The target is mannose-6-phosphate isomerase from Bacteroidales.

Target sequence: MLIDDTFLDALACEAQASPRLRMNRDLRNSPEDGSQRMLNALEKGTKVPVHRHRGTSETQLLLRGKIDVMFFEGSGRETARLRLCRDEGRYGVDIPAGVWHSLEVIEPAVIFESKDGRYSPPSEEDVLALTFPEASTV

Starting minibinder sequence: MDKYVVRVETLLDLLEKVPGFTAAGKFRKEHREVVGASPIPDYGAIGMVVVEIAIEVDRSSKEKGVDIPKEIVKFAFYIADRLQPV

Predicted structure:
Amino acid sequence: MLIDDTFLDALACEAQASPRLRMNRDLRNSPEDGSQRMLNALEKGTKVPVHRHRGTSETQLLLRGKIDVMFFEGSGRETARLRLCRDEGRYGVDIPAGVWHSLEVIEPAVIFESKDGRYSPPSEEDVLALTFPEASTV
Amino acid sequence: MDKYVVRVETLLDLLEKVPGFTAAGKFRKEHREVVGASPIPDYGAIGMVVVEIAIEVDRSSKEKGVDIPKEIVKFAFYIADRLQPV
């Protein structure tokens, strides 16, 4: 499968149609794959929770668009903010295990992300308070 | 039993009772296929089923005028954000 602009455009269209304003494409070979690998199309206004992964690190590489990746203390205080933009030579981030993070979309984007282990849902203590999108409800 | 496997079944049970929401049977089949495909829960794949449920919930409300209780919508998004945080 070729990952080209046609592929990324289709994924971005799916993200635009989703009330979450994002859509992933799983690139794993099977359910038994010991890693996580995916593309994520991200639209302006998507609300990504501040979260951490205790047992896995994560690499994010920007394929198109512009995002900020933010880092936090467990209190929710933002401690760093890194702009990713290919035109500025800022291609990605590597996030150690246990580090609180989120992202903000500046221009509609697609990232490739990888984790060095199978996905496991965060516990309640590994996600800070999150506001659900209210626009898709009355 | 895995709590997210159960939570998705609960979400689907709630949606089956919503007048005018017709896709619950389709998603139940998909969920069961995903759960049955691996002896260990594939949270990424289960999460994708929930993402598709959230899309159909939104479409049914906006395009078809189906009255879906806010608590069911919130539950779907909660599950999706836990299984697909990005």

All structures and effects described here are computed predictions, and none has been checked by experiment.

## Candidate 1: R82P

What does R82P do in the binder's fourth helix?

Result: Predicted binding is far weaker. Binder R82 forms a salt bridge with target E124, lies against V127 and hydrogen-bonds through its backbone to Y119. With proline, no reliable bound arrangement emerges. Both the lost charge and proline's tendency to disrupt helices could contribute.

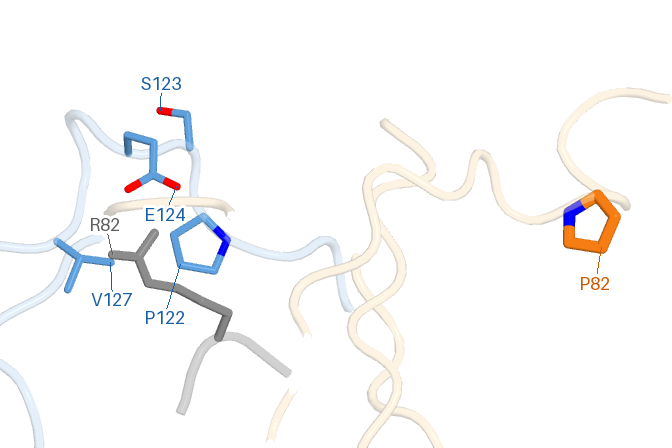
R82P laid onto the earlier design's pose near target E124 and V127, with the old side chain gray, the new one orange and target residues blue. Throughout, dashed lines are the polar contacts of just the one model drawn; the discussion ignores those that don't recur across predictions.

## Candidate 2: E30L + I40E + G44F

What follows from E30L + I40E + G44F, in the binder's second helix, a loop and the third helix?

Result: The combination is predicted to be advantageous and becomes the running best. Neither L30 nor E40 holds a steady contact here. Where glycine had none, however, F44 rests against target N24, D26, R28, M38 and Y119. Filling this space is the likeliest explanation, although no replacement is tested alone.

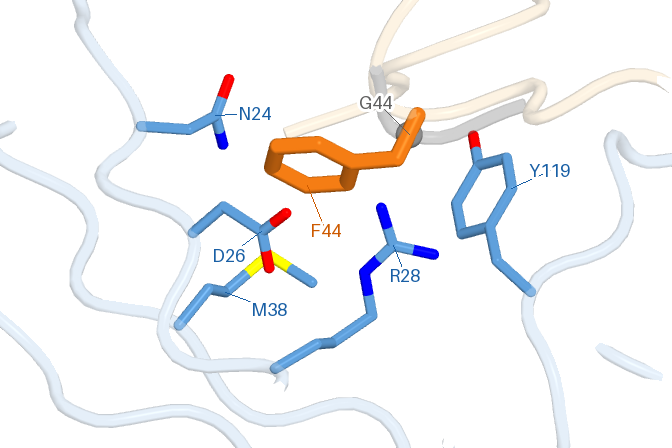
G44F among target N24, D26, R28, M38 and Y119.

## Candidate 3: F44Q + V51Y + L83F

How do the binder's third and fourth helices take F44Q + V51Y + L83F?

Result: This set is predicted to be severely damaging. Q44 hydrogen-bonds to target D26 and R28 but gives up the ring's packing against N24, M38 and Y119. Binder Y51 adds hydrogen bonds to target S18 and R22, and F83 still meets target Y119 and P121. New polar bonds apparently cannot offset a poorer fit, but the blame cannot be apportioned.

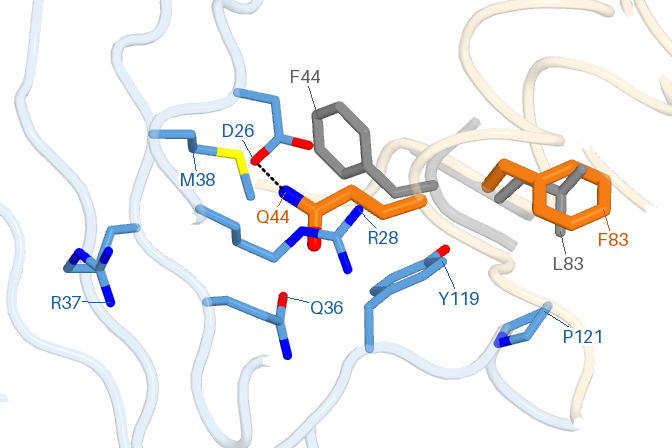
F44Q and L83F with target D26, R28, M38, Y119 and P121.

## Candidate 4: Y4R + D81Y + L83S

What about Y4R + D81Y + L83S, in the binder's first and fourth helices?

Result: Predicted binding is much weaker. R4 stays against target P121, but the small S83 loses that contact. Y81 touches target R20 and P133, without the aspartate's salt bridges to R20 and R22. Either loss could matter.

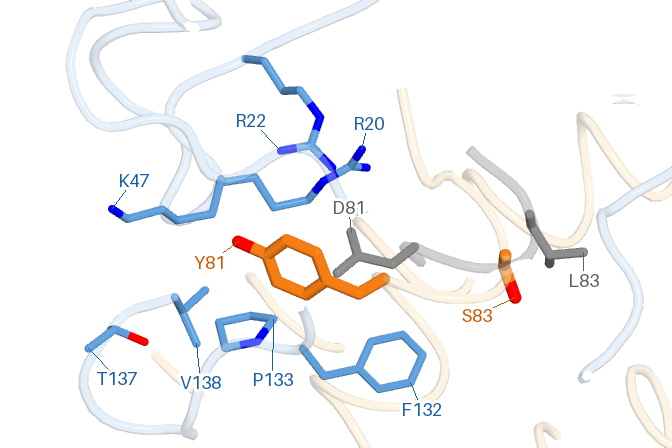
D81Y and L83S, shown with target R20, R22 and P133.

## Candidate 5: S38A

Does S38A, in a binder loop, make a difference?

Result: It is predicted to be tolerated, with no clear gain, and is not kept. Serine only grazes target E32, while alanine rests on P31, so the hydroxyl seems dispensable.

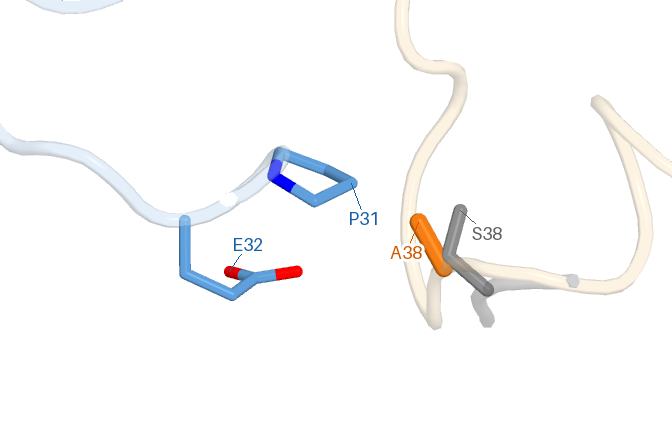
S38A beside target P31 and E32.

## Candidate 6: L83R

What happens when L83R puts a charge in the binder's fourth helix?

Result: The replacement is predicted to be highly damaging. Leucine sits against target P121, with its backbone bonded to Y119, whereas the arginine variant cannot be placed on the target with confidence. A long, charged side chain probably suits the nonpolar proline ring poorly.

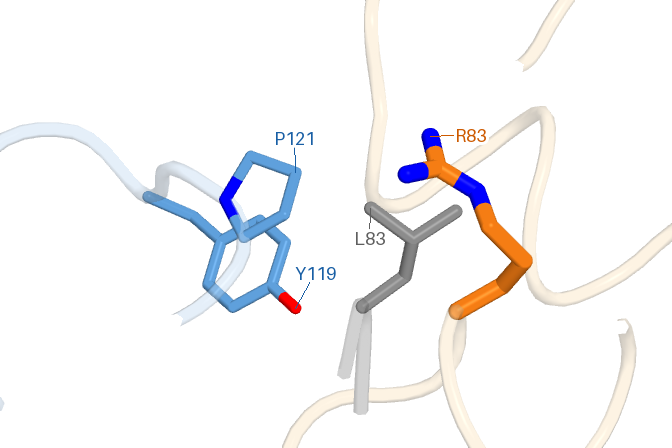
L83R with target Y119 and P121.

## Candidate 7: Q84H

How does Q84H fare in the binder's C-terminal tail?

Result: Predicted binding is stronger, and Q84H joins the running best. Histidine keeps the backbone hydrogen bond to target R20 and adds a hydrogen bond to N24, which glutamine makes in the starting design but not in the previous running best. The more rigid ring may hold its polar atoms in a better position.

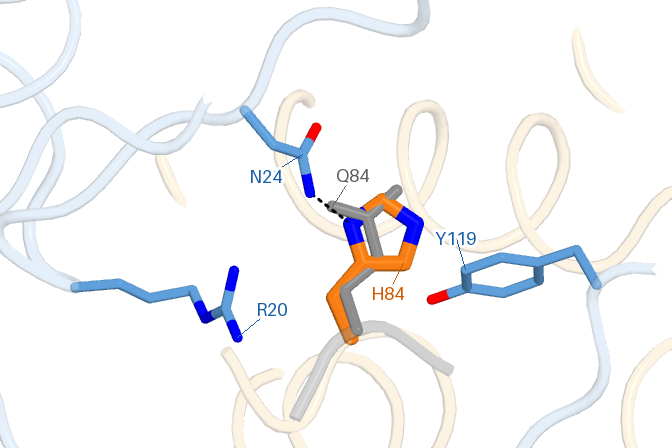
Q84H near target R20, N24 and Y119.

## Candidate 8: D58N

What if D58N removes a charge from the binder's third helix?

Result: Predicted binding is essentially unchanged, and D58 stays. Both side chains lie against target P19, a contact that appears not to need the charge.

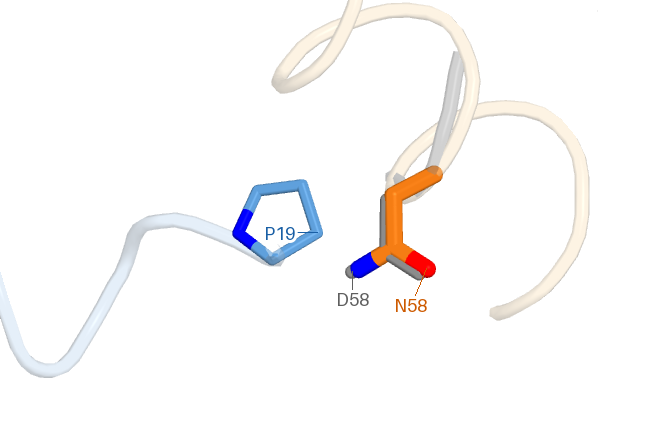
D58N beside target P19.

## Candidate 9: F77Y

What does the added hydroxyl of F77Y do in the binder's fourth helix?

Result: The change is predicted to be tolerated, but is not carried forward. Phenylalanine touches target P19 and R20, and tyrosine retains only P19. An aromatic ring against that proline may be enough.

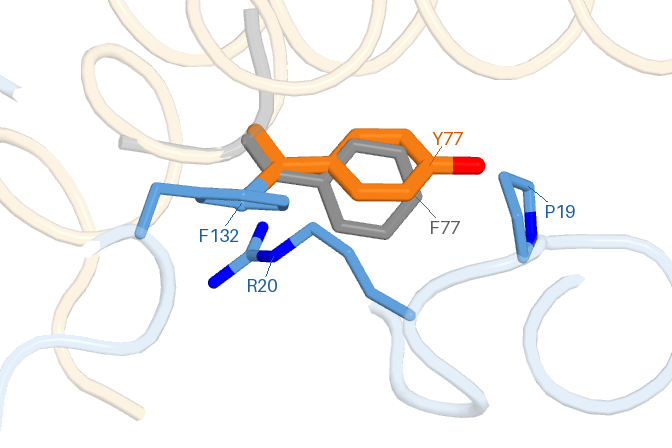
F77Y near target P19, R20 and F132.

## Candidate 10: V86Q

How does V86Q, at the binder's C-terminus, compare?

Result: Predicted binding stays about level, so V86 remains. Valine lies against target N40, with a backbone hydrogen bond to R22. Glutamine keeps that bond, adds others to N40 and E113, and reaches V48, H51 and L103. The extra contacts bring no evident benefit, perhaps because stripping water from a polar group has a cost.

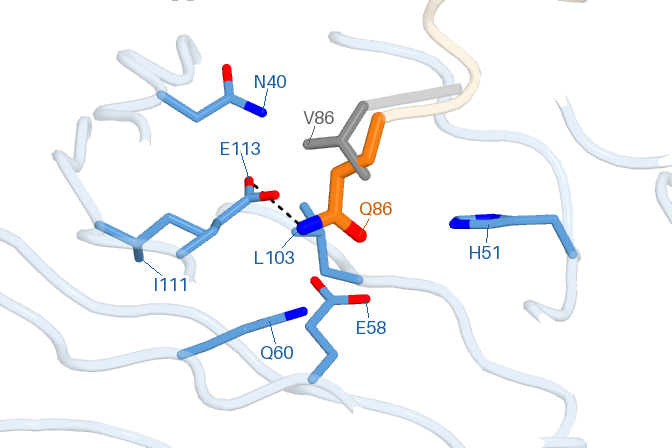
V86Q among target N40, H51, L103 and E113.

## Candidate 11: L14M

Does L14M, in the binder's first helix, shift anything?

Result: It is predicted to be neutral and is left behind. Leucine touches target V138, while methionine finds no lasting partner, suggesting that this contact with the target's last residue matters little.

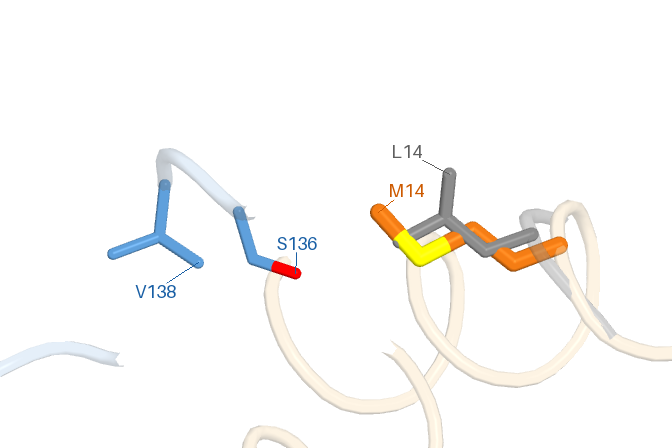
L14M near target S136 and V138.

## Candidate 12: L83F

What does L83F do by itself in the binder's fourth helix?

Result: Predicted binding is far weaker. Like leucine, phenylalanine touches target P121 and keeps the backbone bond to Y119, so the local contacts do not explain the drop. Elsewhere some contacts form, but binder K3, P41 and I55 lose theirs with target E124, R118 and P19, respectively. The ring may shift how the binder sits.

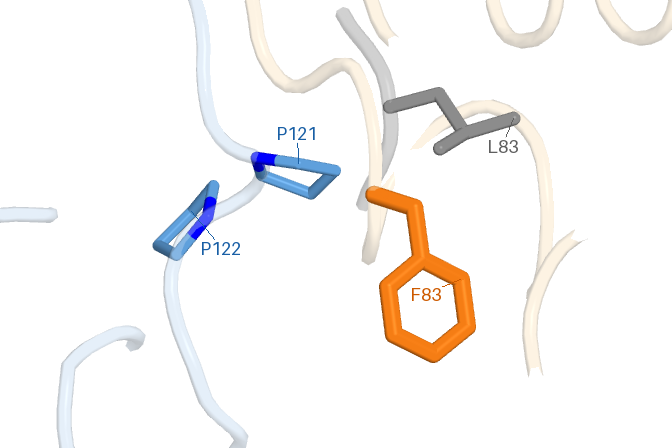
L83F beside target P121 and P122.

## Candidate 13: L83W

And L83W, at the same binder position?

Result: Tryptophan is also predicted to be very damaging. Contacts with target Y119 and P121 persist, but binder K3 and P41 again lose their partners, and F44 parts from target N24. Being hydrophobic seems insufficient here, and leucine's size and shape probably matter too.

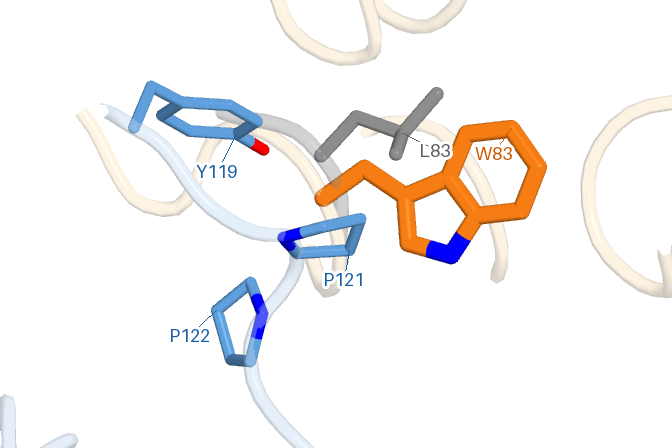
L83W with target Y119, P121 and P122.

## Candidate 14: A54L

What comes of enlarging a side chain in the binder's third helix with A54L?

Result: A54L is predicted to be advantageous and enters the running best. Alanine scarcely reaches target P19, whereas leucine lies against R20, plausibly along the nonpolar part of the arginine. This appears to outweigh the loss of binder E40's salt bridge to target R118 and binder I55's contact with target P19.

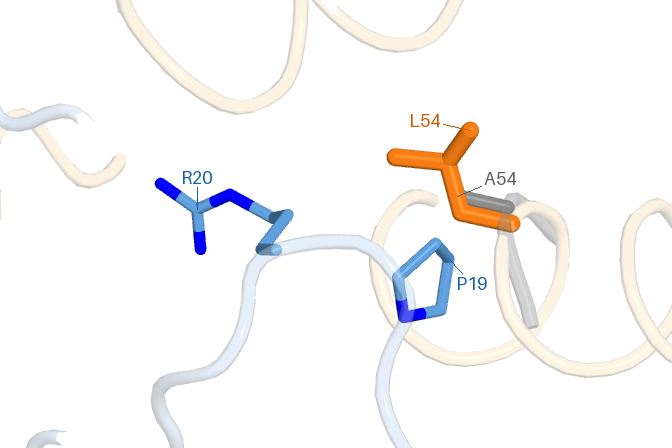
A54L beside target P19 and R20.

## Candidate 15: F44R + F77T + V86H

How does the binder respond to F44R + F77T + V86H, spanning two helices and the tail?

Result: Predicted binding is much weaker. No dependable complex is obtained, so the new contacts cannot be read. Removing the F44 ring from around target M38 and Y119, and the F77 ring from target P19 and R20, is a plausible cause, though binder H86 may contribute.

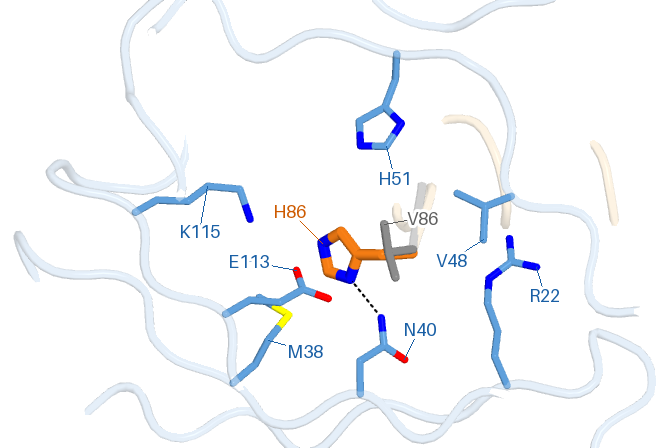
V86H with target R22, N40, H51 and E113.

## Candidate 16: R7L + M48L + L54F

Where does R7L + M48L + L54F, in the binder's first and third helices, lead?

Result: Together they are predicted to be strongly damaging. L7 loses arginine's salt bridge to target E124. L48, like methionine, makes only marginal contact, and F54 touches target P19 as well as R20. The missing charge pair or the bulkier ring could be responsible, and this candidate does not separate them.

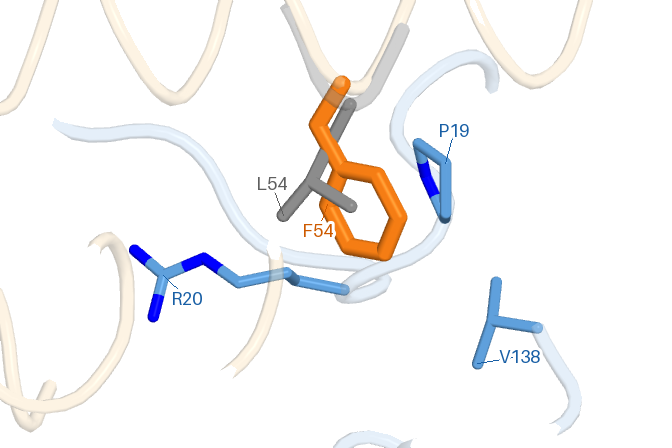
L54F near target P19, R20 and V138.

## Candidate 17: H84T

What is the effect of H84T in the binder's tail?

Result: Predicted binding becomes far weaker, and H84 is retained. In the running best, histidine hydrogen-bonds to target N24 and Y119, and through its backbone to R20. Threonine bonds only to R20, and binder K3 and R7 lose their salt bridges to target E124. It is probably too short to span histidine's partners.

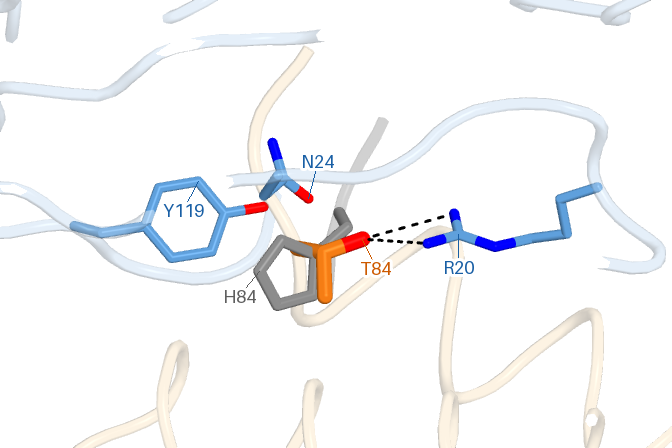
H84T with target R20, N24 and Y119.

## The overall best

Candidate 14 is the overall best, carrying E30L + I40E + G44F + A54L + Q84H. Its predicted binding is far stronger than the starting design's, and its interface is modelled with confidence.

Final sequence: MDKYVVRVETLLDLLEKVPGFTAAGKFRKLHREVVGASPEPDYFAIGMVVVEILIEVDRSSKEKGVDIPKEIVKFAFYIADRLHPV

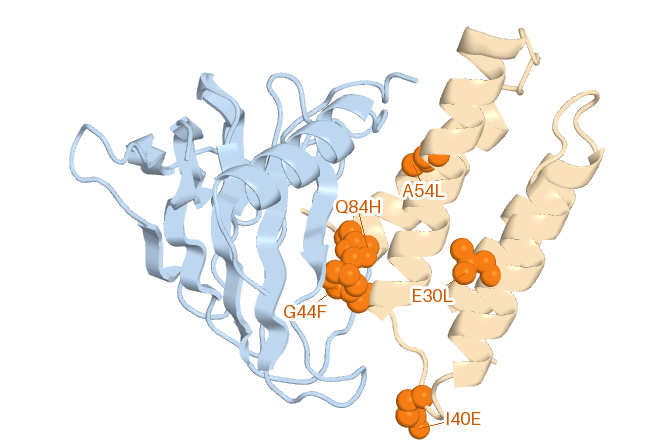
The final complex, with the target pale blue, the binder pale orange and side chains that differ from the start as orange spheres.

## What this target wants

The predictions favor an aromatic ring at binder position 44, against target N24, D26, R28, M38 and Y119, although that evidence comes only from combined replacements. Single replacements support leucine at 54 against target R20, leucine at 83 against target P121, and histidine at 84 bonding to target N24 and Y119.

The favored design also pairs charges: binder D81 with target R20 and R22, and binder K3, R7 and R82 with target E124. The separate worth of these pairs remains uncertain. Binder positions 14, 38, 58, 77 and 86 each accept the single replacement tried, without predicted gain.

The predictions argue against proline at binder position 82, aromatic residues or arginine at 83, and threonine at 84, and less directly against polar side chains at 44. They favor side chains that fit the available space while preserving the surrounding interface, since added contacts alone do not ensure stronger predicted binding.